Reshaping a nanobody against a DUF2795 protein

A charged protein surface is comfortable in water, and a binder has to compensate for the water it displaces. That is the problem at this site on a DUF2795 domain-containing protein, where aspartates, glutamates and arginines mingle with a few nonpolar side chains across helices, strands and a loop.

The target: MPEVKLSRIEAVFADLEYPVTTDQAAAELEDTTLLLADGERNLGALIERSGSDRFESAADLKSELHNVLPREAVGEPYQSEGEG

The starting nanobody: EVQLVESGGGVVQPGGSLRLSCAASGFKIIYRRMYWYRQAAGIERELIASISSQGSTKYVDSVKGRFTISRDNSENTMYLQMNSLRAEDTGLYYCAKLAPYAAYYRSRPLLDSLVWGQGTLVTVSS

All structures and binding outcomes here are computed, not measured. Residues are numbered sequentially along each chain, not by an antibody scheme. Substitutions are always in the binder, and each mutant is built on and compared with the best design so far.

Q: With Tyr31 to Asn and Arg33 to His in CDR1, plus Ala102 to Trp in CDR3, does the nanobody hold on as well as before?

A: No, it is predicted to hold on less well. Neither it nor the starting design can be placed reliably on the target, so contacts cannot say why.

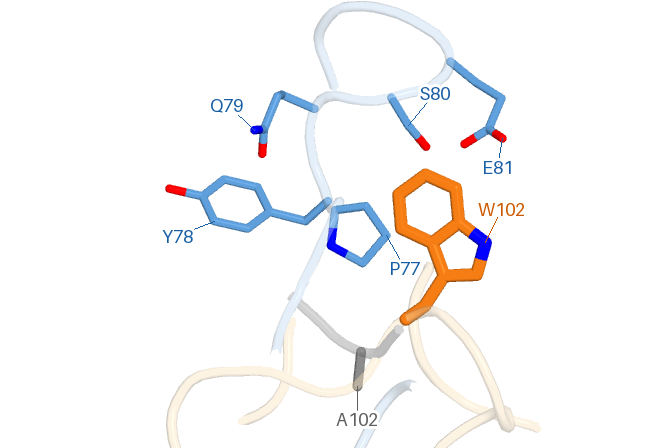
Ala102 to Trp near target Pro77 to Glu81, with the old binder overlaid on the new pose, the old side chain gray, the new orange and target residues blue. These views use one predicted model apiece and draw its polar contacts as dashes; a bond that most other predictions lack is treated as absent in the text.

Q: If we introduce Tyr104 to Arg in CDR3, should we expect improvement?

A: No, expect a decline. An aromatic ring gives way to a positive charge, but the placement remains too uncertain to explain the loss.

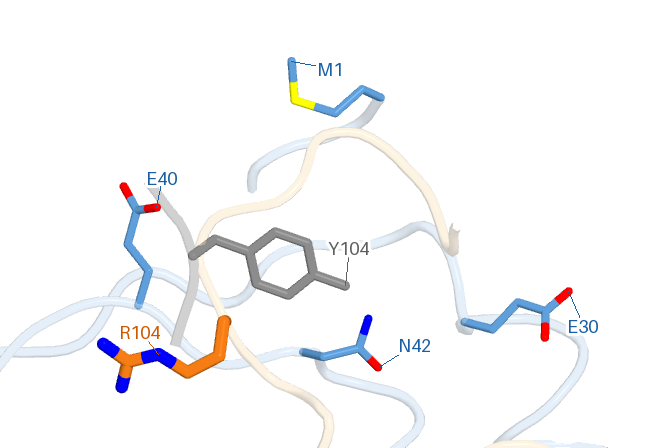
Tyr104 to Arg with target Met1, Glu30, Glu40 and Asn42.

Q: Does Pro100 to Gln in CDR3 do anything to binding?

A: Yes, it weakens predicted binding. Losing proline may loosen the loop, though there are no dependable contacts to check.

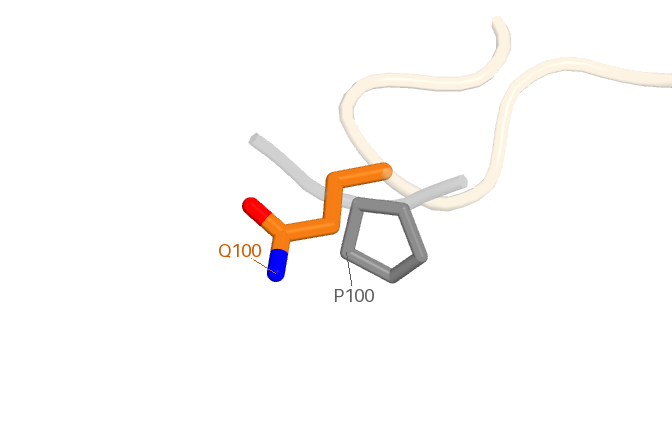
Pro100 to Gln, with the old binder overlaid on the new pose.

Q: Does the Ser107 to Gly mutant, also in CDR3, hold on as well?

A: Yes, and it is predicted to hold far better, becoming the best design so far. The complex now has a well-defined arrangement. Gly107 only grazes target Glu40, so the benefit may come from glycine letting the loop bend in ways serine resists.

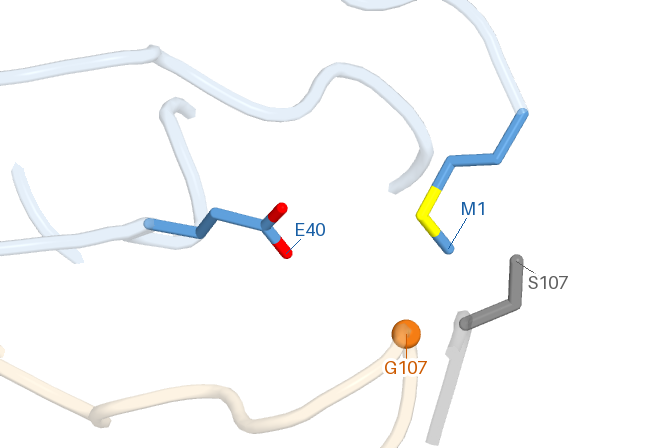
Ser107 to Gly with target Met1 and Glu40.

Q: Should we expect a gain from Tyr31 to Phe, together with Leu98 to Asn and Ala99 to Glu in CDR3?

A: No, expect a steep decline. Beforehand, Tyr31 rests against target Asp23 and Ala27, Leu98 against target Asn42 and Ala45, and Ala99 brushes that same Ala45. The mutant has no reliable placement. Polar side chains may suit Ala45 poorly, but no single substitution can be blamed.

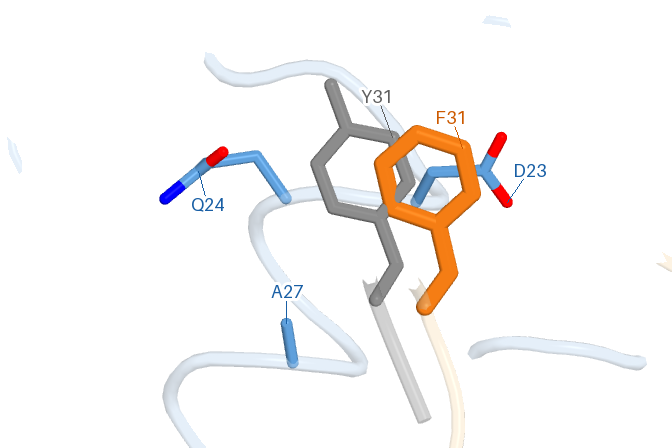
Tyr31 to Phe with target Asp23, Gln24 and Ala27.

Q: Does combining Tyr31 to Phe, Arg32 to Tyr and Tyr101 to Phe affect binding?

A: Yes, predicted binding weakens greatly, and the docking becomes uncertain. In the best design so far, CDR1's Arg32 forms salt bridges with target Asp23 and Glu48, and CDR3's Tyr101 hydrogen-bonds to target Asp38. The mutant lacks both that charge and that hydroxyl, though the effects cannot be separated.

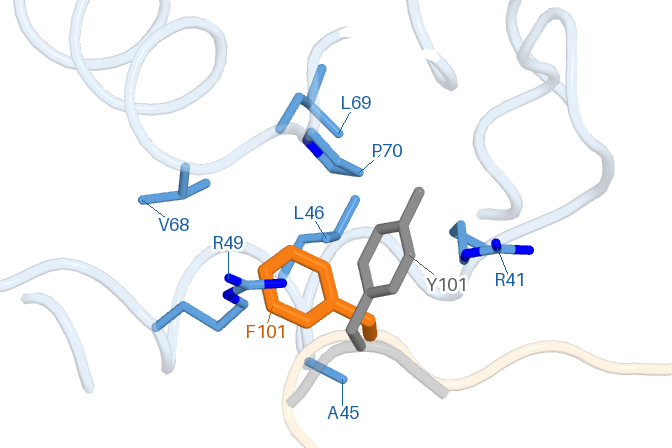
Tyr101 to Phe, overlaid on the earlier pose near target Arg41, Leu46, Arg49 and Pro70.

Q: With Tyr31 to His alone, does the binder keep its hold?

A: No, its predicted hold is far weaker, with no clear position on the target. Histidine's smaller, more polar ring may not reproduce tyrosine's packing against target Asp23 and Ala27.

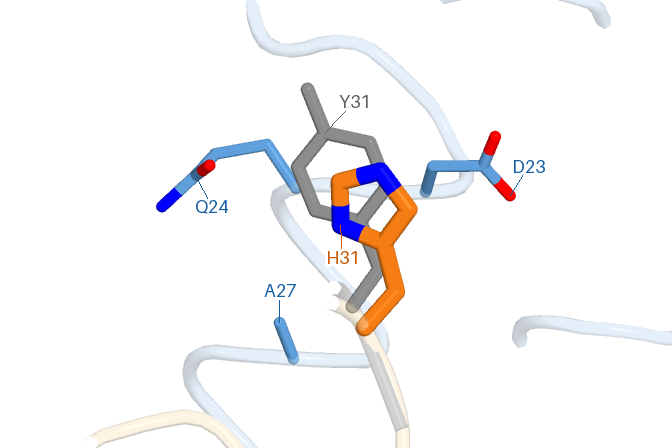
Tyr31 to His with target Asp23, Gln24 and Ala27.

Q: Would Tyr31 to Arg improve the binder?

A: No, expect a large decline. Arginine could in principle pair with target Asp23, yet no dependable complex emerges. Tyrosine's shape may matter more here than an opposite charge.

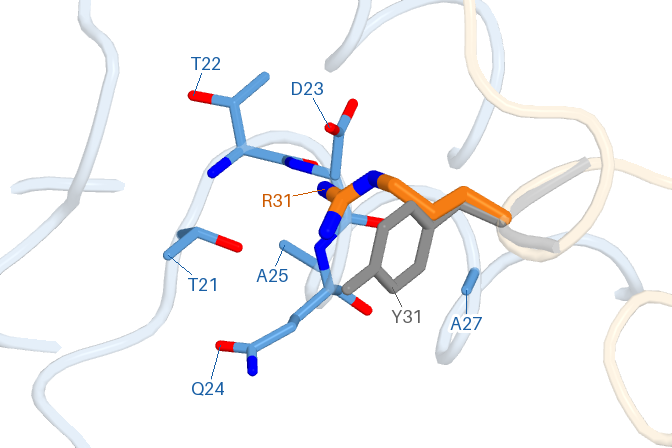
Tyr31 to Arg, overlaid on the earlier pose near target Asp23, Gln24 and Ala27.

Q: Do Arg32 to Trp, Leu98 to Gln and Tyr101 to Val make any difference together?

A: Yes, they sharply weaken computed binding and leave the interface unresolved. Arg32's salt-bridging charge goes, Leu98 turns polar, and Tyr101 loses the ring that lies against target Arg41, Leu46, Arg49 and Pro70. Any of these could contribute.

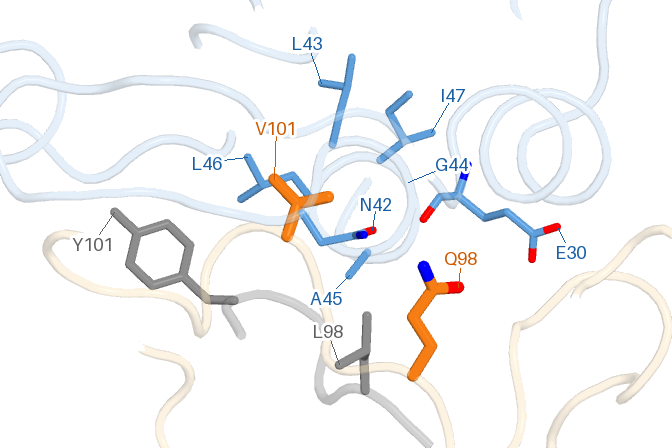
Tyr101 to Val and Leu98 to Gln, overlaid on the earlier pose near target Asn42, Ala45 and Leu46.

Q: Does a mutant with Arg33 to Glu, Ser52 to Tyr and Ala99 to Trp hold on as well?

A: No, it is predicted to hold far less well, and its placement is uncertain. Arg33 normally makes a salt bridge with target Asp31 and a backbone hydrogen bond with target Glu30. Glutamate plausibly repels this acidic loop, while the new rings may crowd positions that had only light contact.

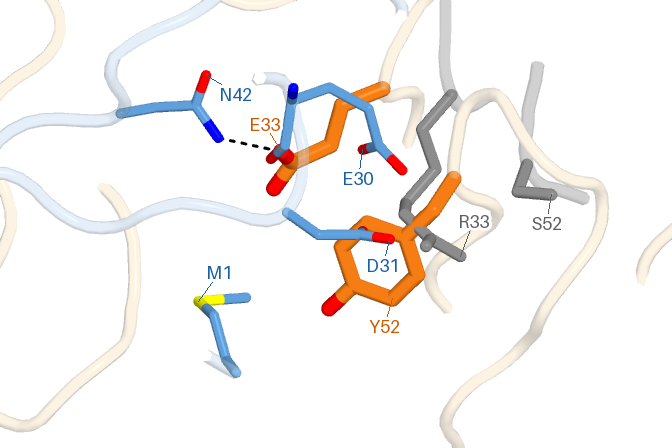
Arg33 to Glu and Ser52 to Tyr near target Glu30, Asp31 and Asn42.

Q: If we introduce Ser52 to His in CDR2, should the binder improve?

A: No, expect a decline. Serine scarcely reaches target Glu30, whereas histidine nestles against and hydrogen-bonds to target Glu30 and Asp31. These added contacts do not explain the loss; perhaps they fail to repay the cost of displacing water.

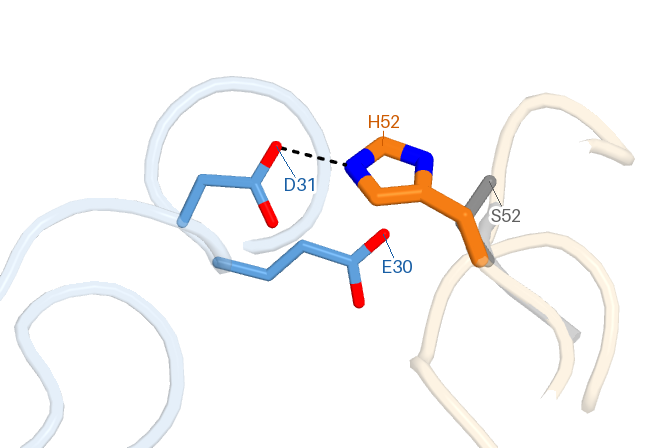
Ser52 to His with target Glu30 and Asp31.

Q: Does Arg33 to His matter on its own?

A: Yes, it greatly weakens predicted binding, leaving no trustworthy arrangement. Histidine is shorter and mostly neutral, so it probably cannot maintain the salt bridge to target Asp31.

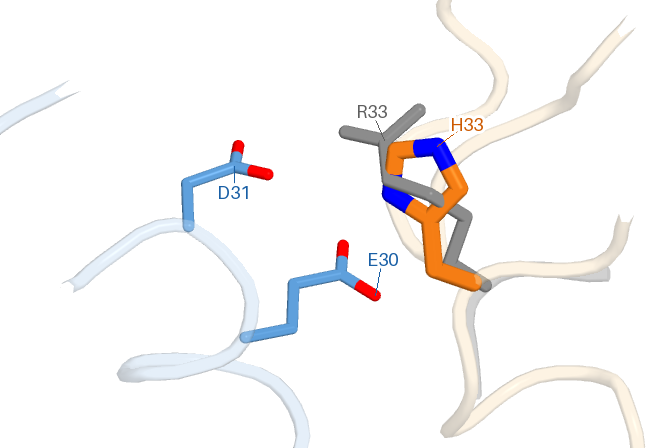
Arg33 to His with target Glu30 and Asp31.

Q: Does the Tyr101 to Trp mutant hold on as well as before?

A: Yes, about as well in the prediction, and it is not carried forward. Tryptophan keeps contact with target Leu46 and Pro70 and adds Leu69, but gives up target Arg41, Arg49 and the Asp38 hydrogen bond. That bond therefore seems replaceable.

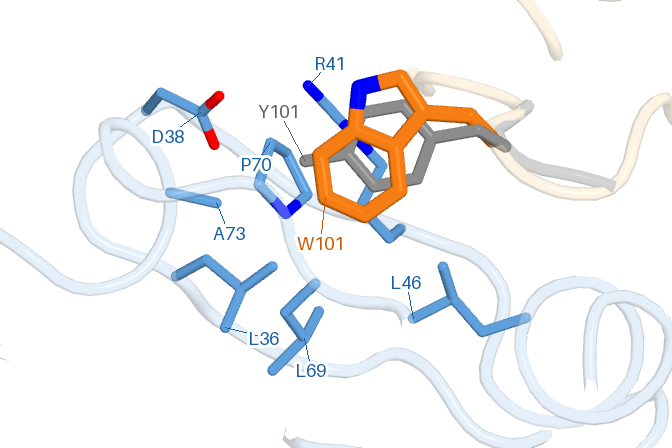
Tyr101 to Trp near target Asp38, Arg41, Leu46, Leu69 and Pro70.

Q: Should we expect Tyr31 to Gln to help?

A: No, expect a large decline, with no settled complex. Like histidine and arginine, glutamine offers hydrogen bonds but apparently cannot replace tyrosine's broad ring against target Asp23 and Ala27.

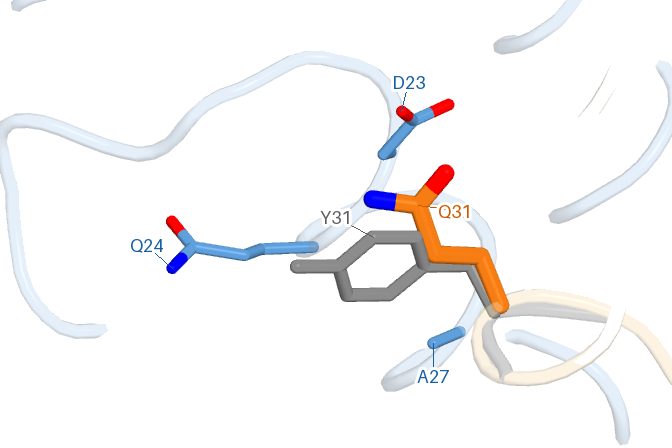
Tyr31 to Gln, overlaid on the earlier pose near target Asp23, Gln24 and Ala27.

Q: Does Gln54 to Lys in CDR2, with Tyr101 to Gly and Ala103 to Val in CDR3, change binding?

A: Yes, it greatly strengthens predicted binding, and all three join Gly107 in the best design so far. Gly101 trades tyrosine's contacts for backbone hydrogen bonds with target Arg41 and Ala45. Val103 packs against target Arg41, which alanine only brushes. Nearby, binder Pro100 loses a backbone hydrogen bond to target Leu46 but gains packing against target Glu48.

Lys54 lightly touches target Ala27, Glu28 and Glu30, where glutamine grazes only Glu30. A closer-fitting CDR3 and added positive charge near acids could both help, but no substitution is tested alone.

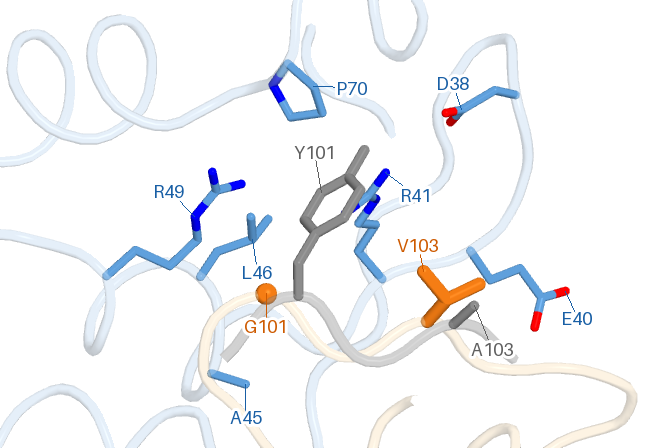
Tyr101 to Gly and Ala103 to Val near target Glu40, Arg41, Ala45 and Leu46.

Q: With Leu110 to Ile in CDR3, does the binder hold on as well?

A: Yes, its predicted hold is about the same, and leucine stays. Neither of these similar side chains makes lasting contact with the target.

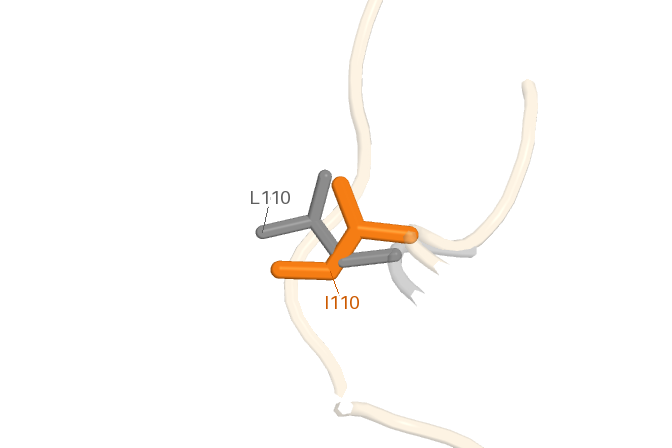
Leu110 to Ile, with no target residue close enough to show.

Q: Would Arg32 to Tyr, Arg33 to His and Pro100 to Lys bring improvement?

A: No, expect a steep decline and an ill-defined interface. The mutant lacks the arginines that pair with target Asp23, Asp31 and Glu48, and the proline that rests on target Glu48 and Arg49. Given its earlier effect, Arg33 to His may be enough to explain this.

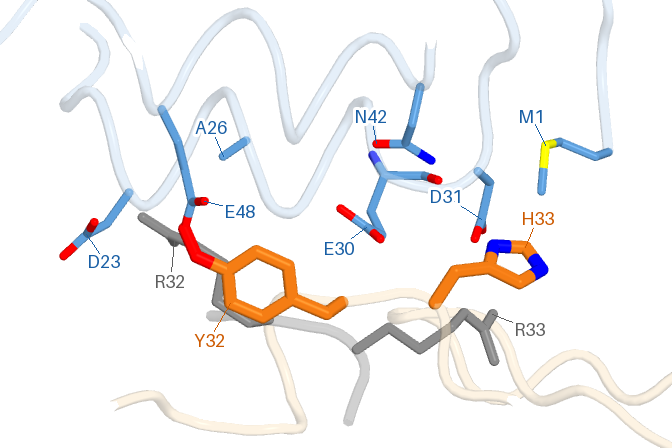
Arg32 to Tyr and Arg33 to His near target Asp23, Glu30, Asp31 and Glu48.

Q: Does Ser53 to Phe in CDR2 do anything to binding?

A: Yes, it greatly weakens predicted binding. Serine sits against target Ala27 and hydrogen-bonds to target Glu30. Phenylalanine keeps a backbone hydrogen bond and extends the packing to target Glu28 and Glu30, but loses the side-chain bond. A bulky, oily ring is probably a poor exchange for a hydroxyl among these acids.

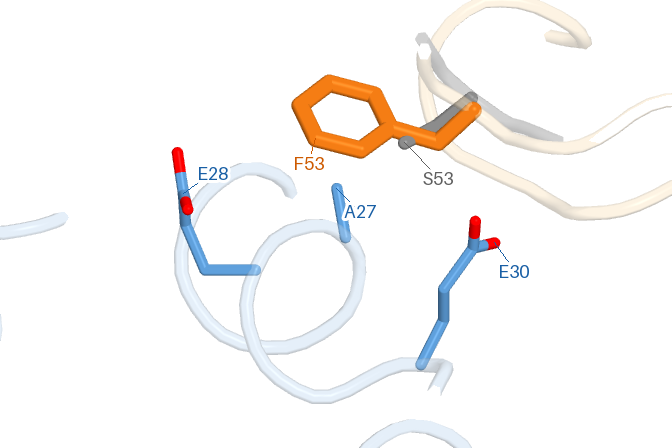
Ser53 to Phe with target Ala27, Glu28 and Glu30.

The best design overall carries Gln54 to Lys, Tyr101 to Gly, Ala103 to Val and Ser107 to Gly. It has a confidently modeled interface and is predicted to bind far better than the start.

Its sequence: EVQLVESGGGVVQPGGSLRLSCAASGFKIIYRRMYWYRQAAGIERELIASISSKGSTKYVDSVKGRFTISRDNSENTMYLQMNSLRAEDTGLYYCAKLAPGAVYYRGRPLLDSLVWGQGTLVTVSS

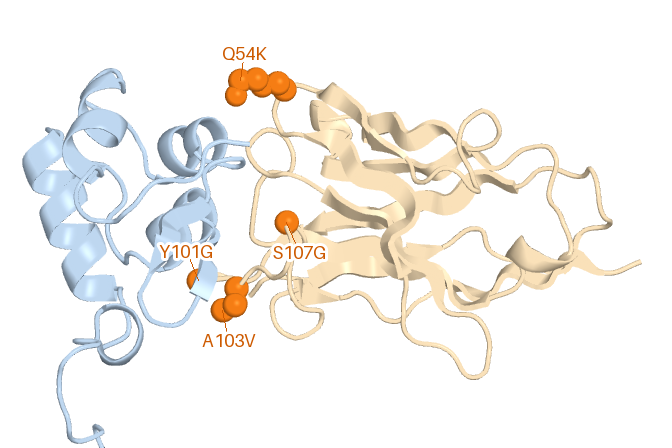
The final complex, with the target pale blue, the binder pale orange and side chains that differ from the start as orange spheres.

What does this target want? Along its acidic stretch, the predictions favor binder Tyr31 against target Asp23 and Ala27, Arg32 paired with target Asp23 and Glu48, and Arg33 paired with target Asp31. Single substitutions support Tyr31 and Arg33, while Arg32 is only changed in combination. In CDR2 they favor small serines at 52 and 53, the latter bonding to target Glu30.

In CDR3, the favored design pairs Lys97 with target Glu48 and packs nonpolar Leu98, Pro100 and Val103 against the target's strand and helix. Binder Gly101, Ala102 and Tyr104 bond backbone to backbone with target Ala45, Asn42 and Glu40, respectively, a fit that glycines at 101 and 107 may permit. The predictions argue against removing the CDR1 arginines, replacing Tyr31 or putting bulky rings beside the target's acidic loop, even when those rings add contacts.